The target is the excreted virulence factor EspC (type VII ESX diderm) from Micromonosporaceae.

Target sequence: MHAYPSKMTGIGQRLQGVADQAKGDADAQKAGFEKAGTGNDGFTVVSAAAQAATDWHAQVVTVAGRVKSAGGGLIQAAADIKGTDEDNERGMPVVPVIAA

Starting minibinder sequence: QDSRKKRTLKFLKILLKSKKDDERYLNKLASIIDEFKRLIDDDDDDDDDDADAEEEVLEEIEEIKAEFYKSHEKRLSNLKKEL

The two are predicted to dock like this:
């Protein structure tokens, strides 16, 4: 009762929004980088920068996925507290927080 | 000519924009964390199991923010080594 379920839902939705925006921007940056990198054979600095940009994209997408999952978990927890549950709201797996 | 240098500068500009985007997302996460802390702080001292669950969710979000920051610093460190 103390988490104010509707406010918990709002926070969860904001987390998902941040995650979606971060992934979208990372995808756009990767696309821009690939376009700029075309035809750069034999240049060690360019090759190293391209590899770093690929790792950059992968790391952002991975962390954004965790942010989105946490947001979904918060929304689900809010629904469980209220007893409010729409049949369509359970589309994504959630990694539960397992406290010692 | 200096087409290699021009392409390297273009790559650096894209990576610097990625750095600025990361910083923006960290600020948004910090704002969300502050709001969640205020939500928990507005609860009276009703001592029940839900208070522990709320603190665990907050801790998870803070851990994710710290992981995002750590990944950001690692990406910057790796780029600096390559340049």
């Amino acid at each position: 009762m103390h988490a104010y379920p509707s406010k918990m839902t709002g926070i969860g939705q904001r987390l998902q929004g941040v995650a979606d925006q971060a992934k979208g921007d990372a995808d756009a940056q990767k696309a821009g980088f690939e376009k700029a990198g075309t035809g750069n054979d034999g240049f060690t600095v360019v090759s190293a920068a391209a590899q770093a940009a690929t790792d950059w994209h992968a790391q952002v997408v991975t962390v954004a996925g965790r942010v989105k999952s946490a947001g979904g978990g918060l929304i689900q927890a809010a629904a469980d507290i209220k007893g409010t549950d729409e049949d369509n709201e359970r589309g994504m797996p959630v990694v539960p927080v397992i406290a010692a | 000519q200096d087409s290699r240098k021009k392409r390297t500068l273009k790559f650096l500009k894209i990576l610097l924009k990625s750095k600025k985007d990361d910083e923006r997302y960290l600020n948004k996460l910090a704002s969300i964390i502050d709001e969640f802390k205020r939500l928990i702080d507005d609860d009276d001292d009703d001592d029940d199991d839900d208070a522990d669950a709320e603190e665990e969710v907050l801790e998870e979000i803070e851990e994710i923010k710290a992981e995002f920051y750590k990944s950001h610093e690692k990406r910057l460190s790796n780029l600096k080594k390559e340049l």

All structures and binding outcomes here come from prediction, not measurement.

## Design 1: Asp43 and Glu82

Q: Does changing the binder's Asp43 to Leu and Glu82 to Asp weaken binding?

A: Yes, it is predicted to. One change removes a loop charge and the other shortens an acid in helix 2. Neither version docks convincingly, so contacts cannot explain the difference. The start remains the running best.

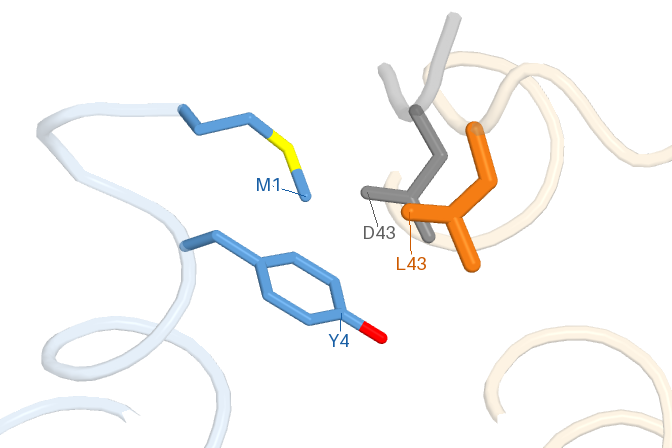
Asp43 to Leu near target Met1 and Tyr4, with the old side chain gray, the new one orange and target residues blue. Only one of the repeated predictions is pictured each time, with dashes for its possible hydrogen bonds; the description keeps to bonds found in a majority of the models.

## Design 2: Phe11 and Ser18

Q: Do Phe11 to Tyr and Ser18 to Ala, in binder helix 1, compromise recognition of the target?

A: No, predicted recognition improves, and a defined binding mode appears. Tyr11 rests against target Phe33, Ala36, Val46, Ala49 and Ala50 and hydrogen-bonds to the backbone of Phe33 and Gly37, while Ala18 meets target Trp56. Tyrosine's hydroxyl may anchor the ring, and alanine may suit tryptophan better than polar serine does. Both changes enter the running best, their contributions unseparated.

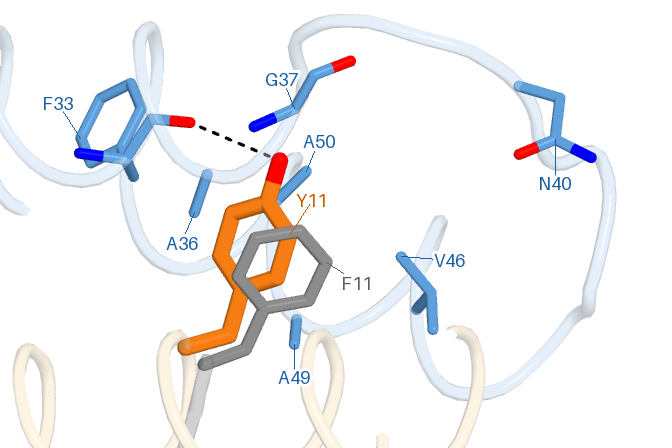
Phe11 to Tyr among target Phe33, Ala36, Gly37 and Val46.

## Design 3: Ile32 and Ser71

Q: Would a binder with Ile32 to Ala and Ser71 to Val be a stronger or a weaker candidate?

A: Much weaker, the prediction suggests. In the running best, Ile32 in helix 1 lies against target Arg14 and Leu15, while Ser71 in helix 2 grazes target Gln59 and Val63. The variant has no reliable placement, possibly because alanine is too short to replace isoleucine's packing.

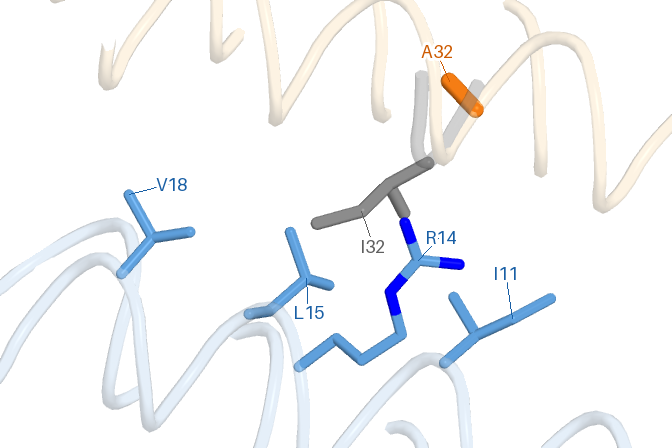
Ile32 to Ala beside target Ile11, Arg14, Leu15 and Val18.

## Design 4: Lys28 and Leu29

Q: Do Lys28 to Tyr and Leu29 to Phe, in binder helix 1, weaken binding?

A: Yes, predicted binding falls sharply. Lys28 touches target Val18 and hydrogen-bonds to Gln21, and Leu29 skims target Leu15 and Val18. With the rings installed, docking becomes uncertain. Adjacent aromatics may be too bulky here.

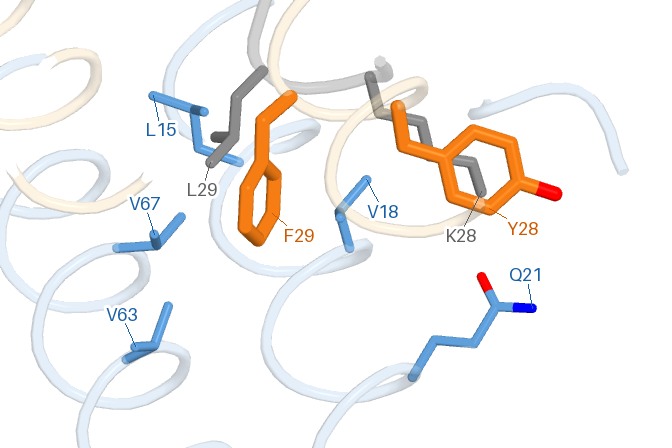
Lys28 to Tyr and Leu29 to Phe near target Leu15, Val18 and Gln21.

## Design 5: Arg4 and Arg75

Q: Does changing the binder's Arg4 to Gln and Arg75 to Tyr compromise recognition?

A: Yes, modelled recognition suffers badly. Arg4 in helix 1 leans on target Phe43, and Arg75 in helix 2 on target Trp56, Gln59 and Val60. Arginine's flat, charged tip pairs well with aromatic rings, and losing such pairings could explain why no clear complex emerges.

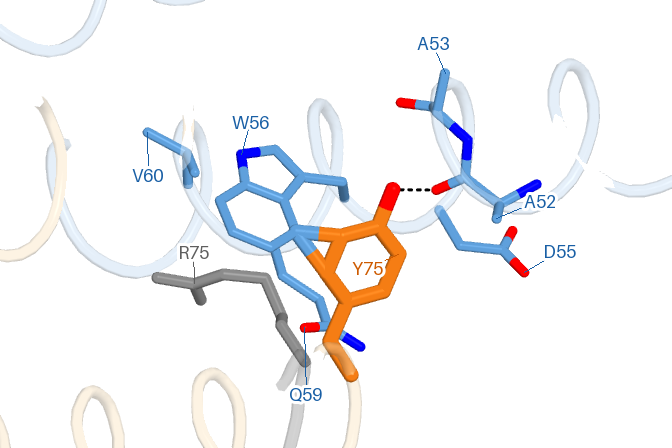
Arg75 to Tyr beside target Trp56, Gln59 and Val60.

## Design 6: Tyr11, Asp22 and Glu56

Q: Would Tyr11 to Arg, Asp22 to Glu and Glu56 to Lys make the binder a stronger or a weaker candidate?

A: Weaker, by prediction, with no settled orientation. In helix 1, Tyr11 covers the nonpolar patch around target Phe33, and Asp22 touches target Trp56. The binder's Glu56, in helix 2, has no consistent target partner. Putting a charge on Tyr11's patch is a plausible cost, though it is not tested alone.

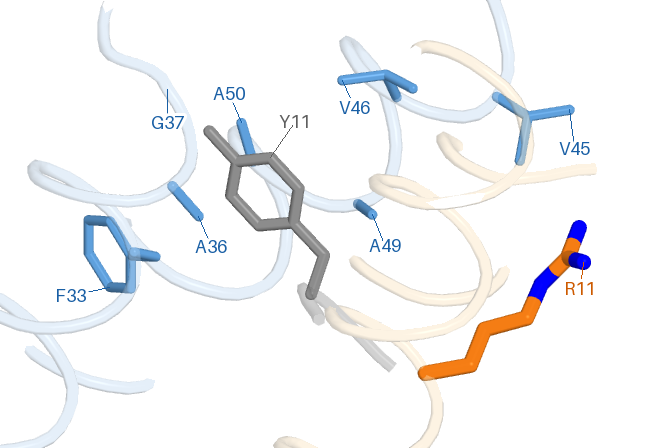
Tyr11 to Arg among target Phe33, Ala36, Val46 and Ala49.

## Design 7: Lys28 and Leu29 again

Q: Does changing the binder's Lys28 to His and Leu29 to Ile weaken binding?

A: Yes, computed binding weakens, and the binder cannot be placed reliably. Histidine may not reach target Gln21 as lysine does, and isoleucine may fit less well near target Leu15 and Val18. These replacements are smaller than those of design 4, suggesting that reach or shape matters alongside bulk.

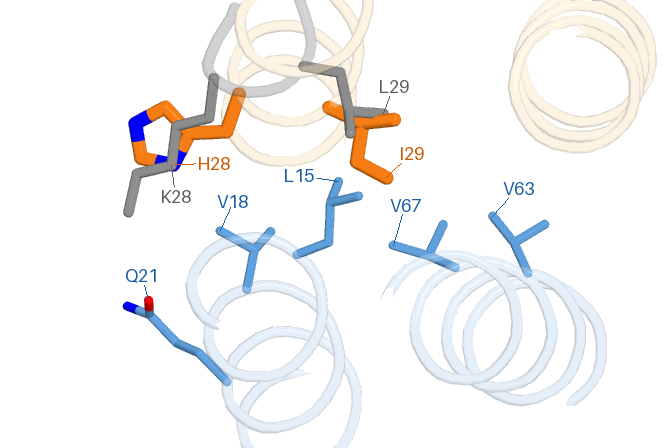
Lys28 to His and Leu29 to Ile near target Leu15, Val18 and Gln21.

## Design 8: Arg7 and Arg75

Q: Do the binder changes Arg7 to Tyr and Arg75 to Leu compromise recognition?

A: Yes, recognition is predicted to suffer. Arg7 in helix 1 forms a salt bridge with target Asp41 and hydrogen-bonds to the backbone of Ala36 and Thr38, while Arg75 lies along target Trp56. Neither replacement offers arginine's charge, but the variant's docking is too uncertain to show which loss matters.

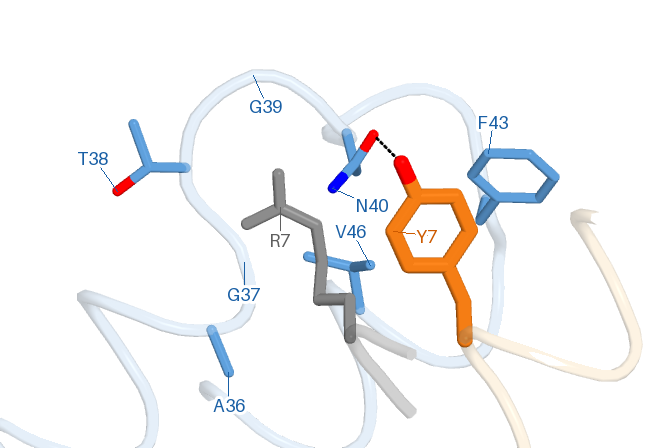
Arg7 to Tyr near target Ala36, Thr38, Asn40 and Phe43.

## Design 9: Phe36 and Arg75

Q: Is a binder carrying Phe36 to Ile and Arg75 to Asp a stronger or a weaker candidate?

A: Far weaker, as modelled, and without a dependable binding mode. Phe36 in helix 1 contacts target Ile11, and Arg75 spans target Trp56, Gln59 and Val60. Aspartate is short, negative and poor at forming helices, so it probably cannot fill that role. All three replacements of Arg75 accompany losses, though always with a second change.

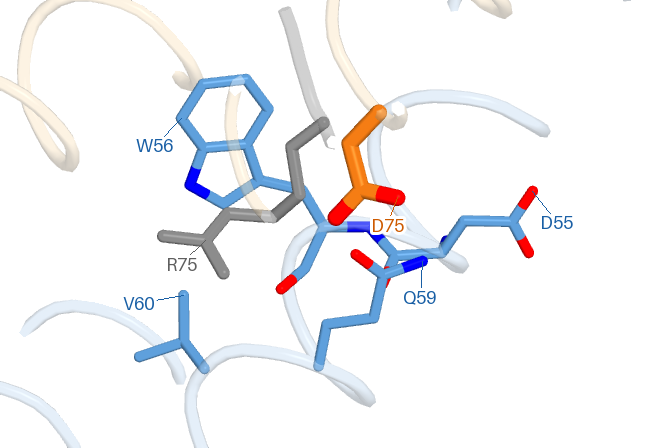
Arg75 to Asp beside target Asp55, Trp56, Gln59 and Val60.

## Design 10: Lys10 and Ile32

Q: Do Lys10 to Trp and Ile32 to Phe, in binder helix 1, weaken binding?

A: Yes, a large drop is predicted. Lys10 sits against target Ala36 and Ile32 against target Arg14 and Leu15, whereas the variant finds no convincing fit. Either ring could crowd its site. Taken with design 3, this hints that position 32 needs a particular shape.

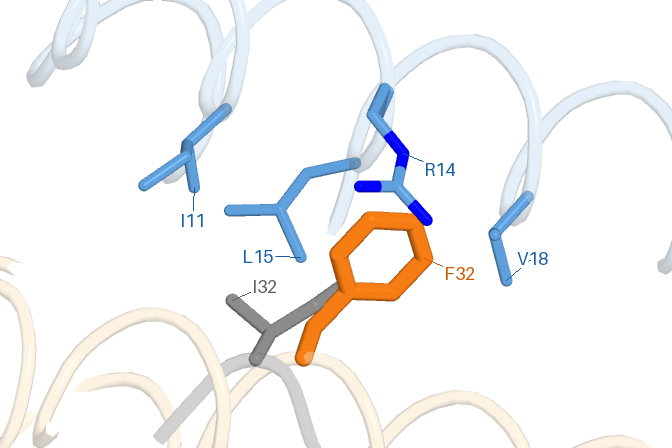
Ile32 to Phe beside target Ile11, Arg14, Leu15 and Val18.

## Design 11: Arg4, Ile32 and Glu35

Q: Do Arg4 to Pro, Ile32 to Leu and Glu35 to Arg, in binder helix 1, compromise recognition?

A: Yes, predicted recognition is severely compromised, leaving no trustworthy complex. Glu35 forms a salt bridge with target Arg14, which arginine could turn into repulsion. Proline may disturb the helix near target Phe43, and leucine shifts the branching beside target Leu15. Any of these could contribute.

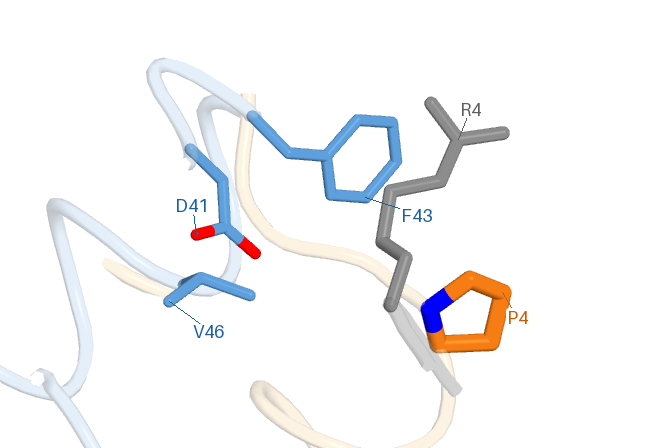
Arg4 to Pro near target Asp41, Phe43 and Val46.

## Design 12: Ala18 and Leu39

Q: Would Ala18 to Met and Leu39 to Ala, in binder helix 1, give a stronger or a weaker candidate?

A: A weaker one is expected, and its placement is unresolved. Ala18 touches target Trp56, where methionine may lack room. Leu39 reaches target Tyr4 and Lys7, which alanine probably cannot do.

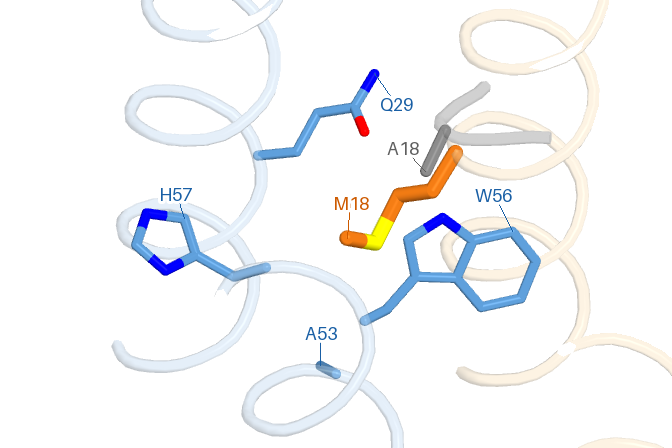
Ala18 to Met near target Gln29, Ala53, Trp56 and His57.

## Design 13: Arg7 and Phe68

Q: Does changing the binder's Arg7 to Leu and Phe68 to Leu weaken binding?

A: No, predicted binding looks about the same. Position 7 trades its salt bridge and backbone hydrogen bonds for packing against target Asn40 and Phe43. Leu68 in helix 2 keeps the contact with target Val63. Among other shifts, binder Glu60 gains a salt bridge to target Arg66. Arg7's polar bonds thus seem replaceable, but design 2 remains the running best.

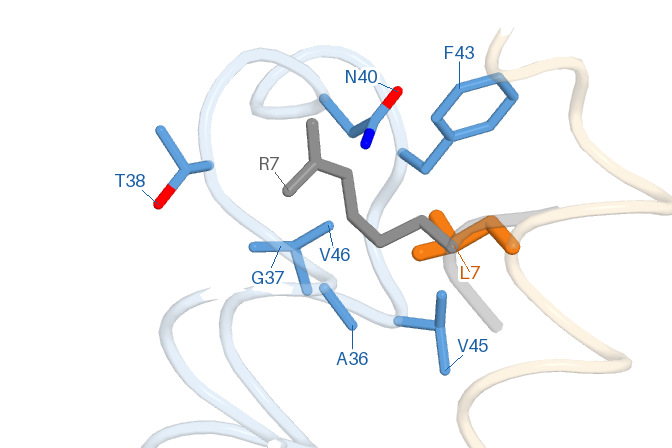
Arg7 to Leu near target Ala36, Asn40 and Phe43.

## Design 14: Ile14, Leu15 and Phe36

Q: Do Ile14 to Leu, Leu15 to Ile and Phe36 to Met, in binder helix 1, compromise recognition?

A: No, computed recognition improves greatly. Position 14 keeps target Gly32 and Phe33 but leaves Gln29, position 15 moves from target Ala53 to Phe33, and Met36 retains target Ile11. Elsewhere, binder Arg7 gives up its backbone hydrogen bonds and replaces Arg4 against target Phe43.

A closer nonpolar fit around target Phe33 may be responsible, as may methionine's flexibility. All three changes join the running best.

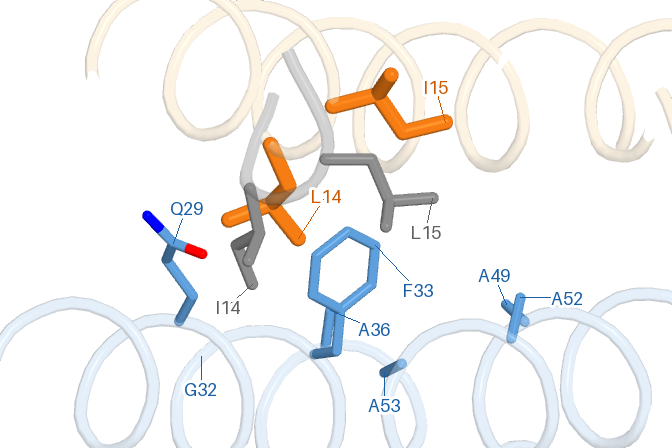
Ile14 to Leu and Leu15 to Ile around target Gln29, Gly32, Phe33 and Ala53.

## Design 15: Ile64 and Ser71

Q: Would Ile64 to Val and Ser71 to Val, in binder helix 2, make a stronger or a weaker candidate?

A: Much stronger, according to the prediction. Val64 keeps isoleucine's partners, target Val63, Arg66 and Val67. Position 71 exchanges a hydrogen bond to target Gln59 for packing against Trp56 and Gln59. Binder Glu60 and Glu63 gain salt bridges to target Arg66, while binder Ala18 and Asp22 leave target Trp56.

Helix 2 may sit more snugly, and both changes are carried forward. Ser71 to Val also appears in design 3, which points to Ile32 to Ala as the likelier problem there, although the backgrounds differ.

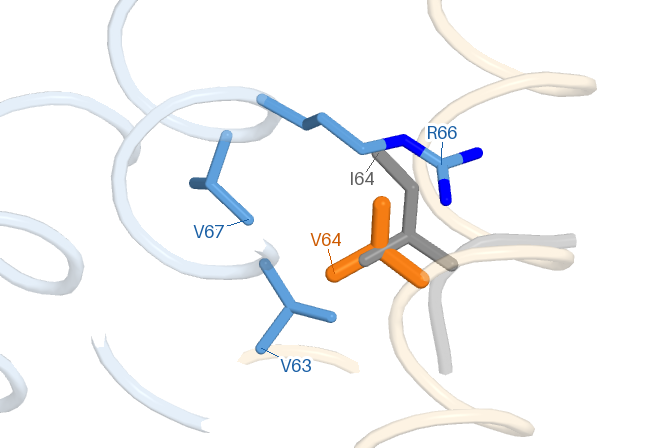
Ile64 to Val beside target Val63, Arg66 and Val67.

## Design 16: Lys28 and Leu79

Q: Does changing the binder's Lys28 to Asn and Leu79 to Phe weaken binding?

A: Yes, modelled binding weakens. The shorter Asn28 still touches target Val18 but loses the hydrogen bond to Gln21. In helix 2, Phe79 keeps target Trp56 and gains Phe33, but gives up leucine's contacts with target Ala48, Ala49 and Ala52. Either loss could account for the decline, and neither change is kept.

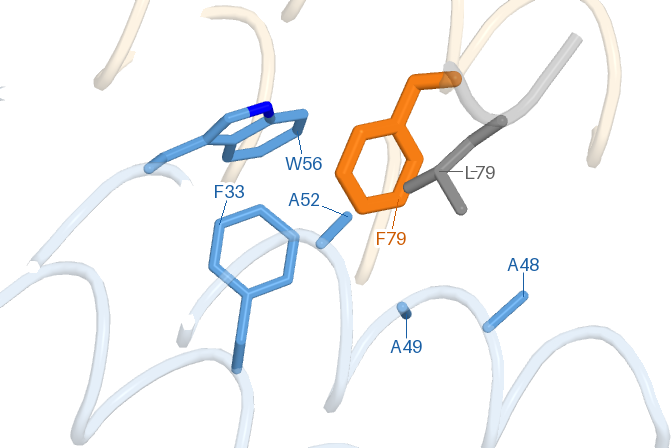
Leu79 to Phe among target Phe33, Ala48, Ala49, Ala52 and Trp56.

## What the target wants

The best overall is design 15, predicted to bind far better than the start. It carries Phe11 to Tyr, Ile14 to Leu, Leu15 to Ile, Ser18 to Ala, Phe36 to Met, Ile64 to Val and Ser71 to Val.

Final sequence: QDSRKKRTLKYLKLILKAKKDDERYLNKLASIIDEMKRLIDDDDDDDDDDADAEEEVLEEIEEVKAEFYKVHEKRLSNLKKEL

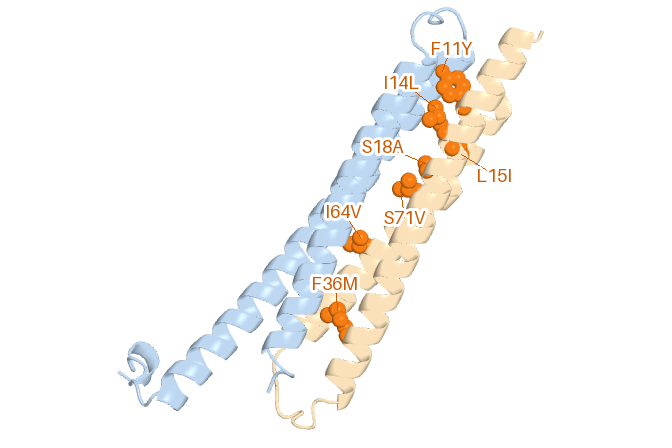
The final complex, with the target pale blue, the binder pale orange and side chains that differ from the start as orange spheres.

The predictions favor a closely fitted nonpolar face across both binder helices, though changes made in groups leave each position's role an inference. In helix 1, they favor Tyr11 with aliphatic Leu14 and Ile15 around target Phe33, and a small Ala18. Further along, hydrophobic Ile32, Met36 and Leu39 meet target Leu15, Ile11 and Tyr4, respectively. In helix 2, compact Val64 and Val71 suit the target surface from Trp56 to Val67, and Leu79 covers the target's nearby alanines.

At the polar contacts, the predictions favor long side chains: Lys28 reaching target Gln21, Arg75 lying on target Trp56 and bonding to Gln29, and acidic Glu60 and Glu63 facing target Arg66. They disfavor binders that replace Ile32, Lys28 or Arg75, put a charge at position 11, reverse the charge at 35, shorten Leu39, or add bulk at 10, 18, 29 or 79.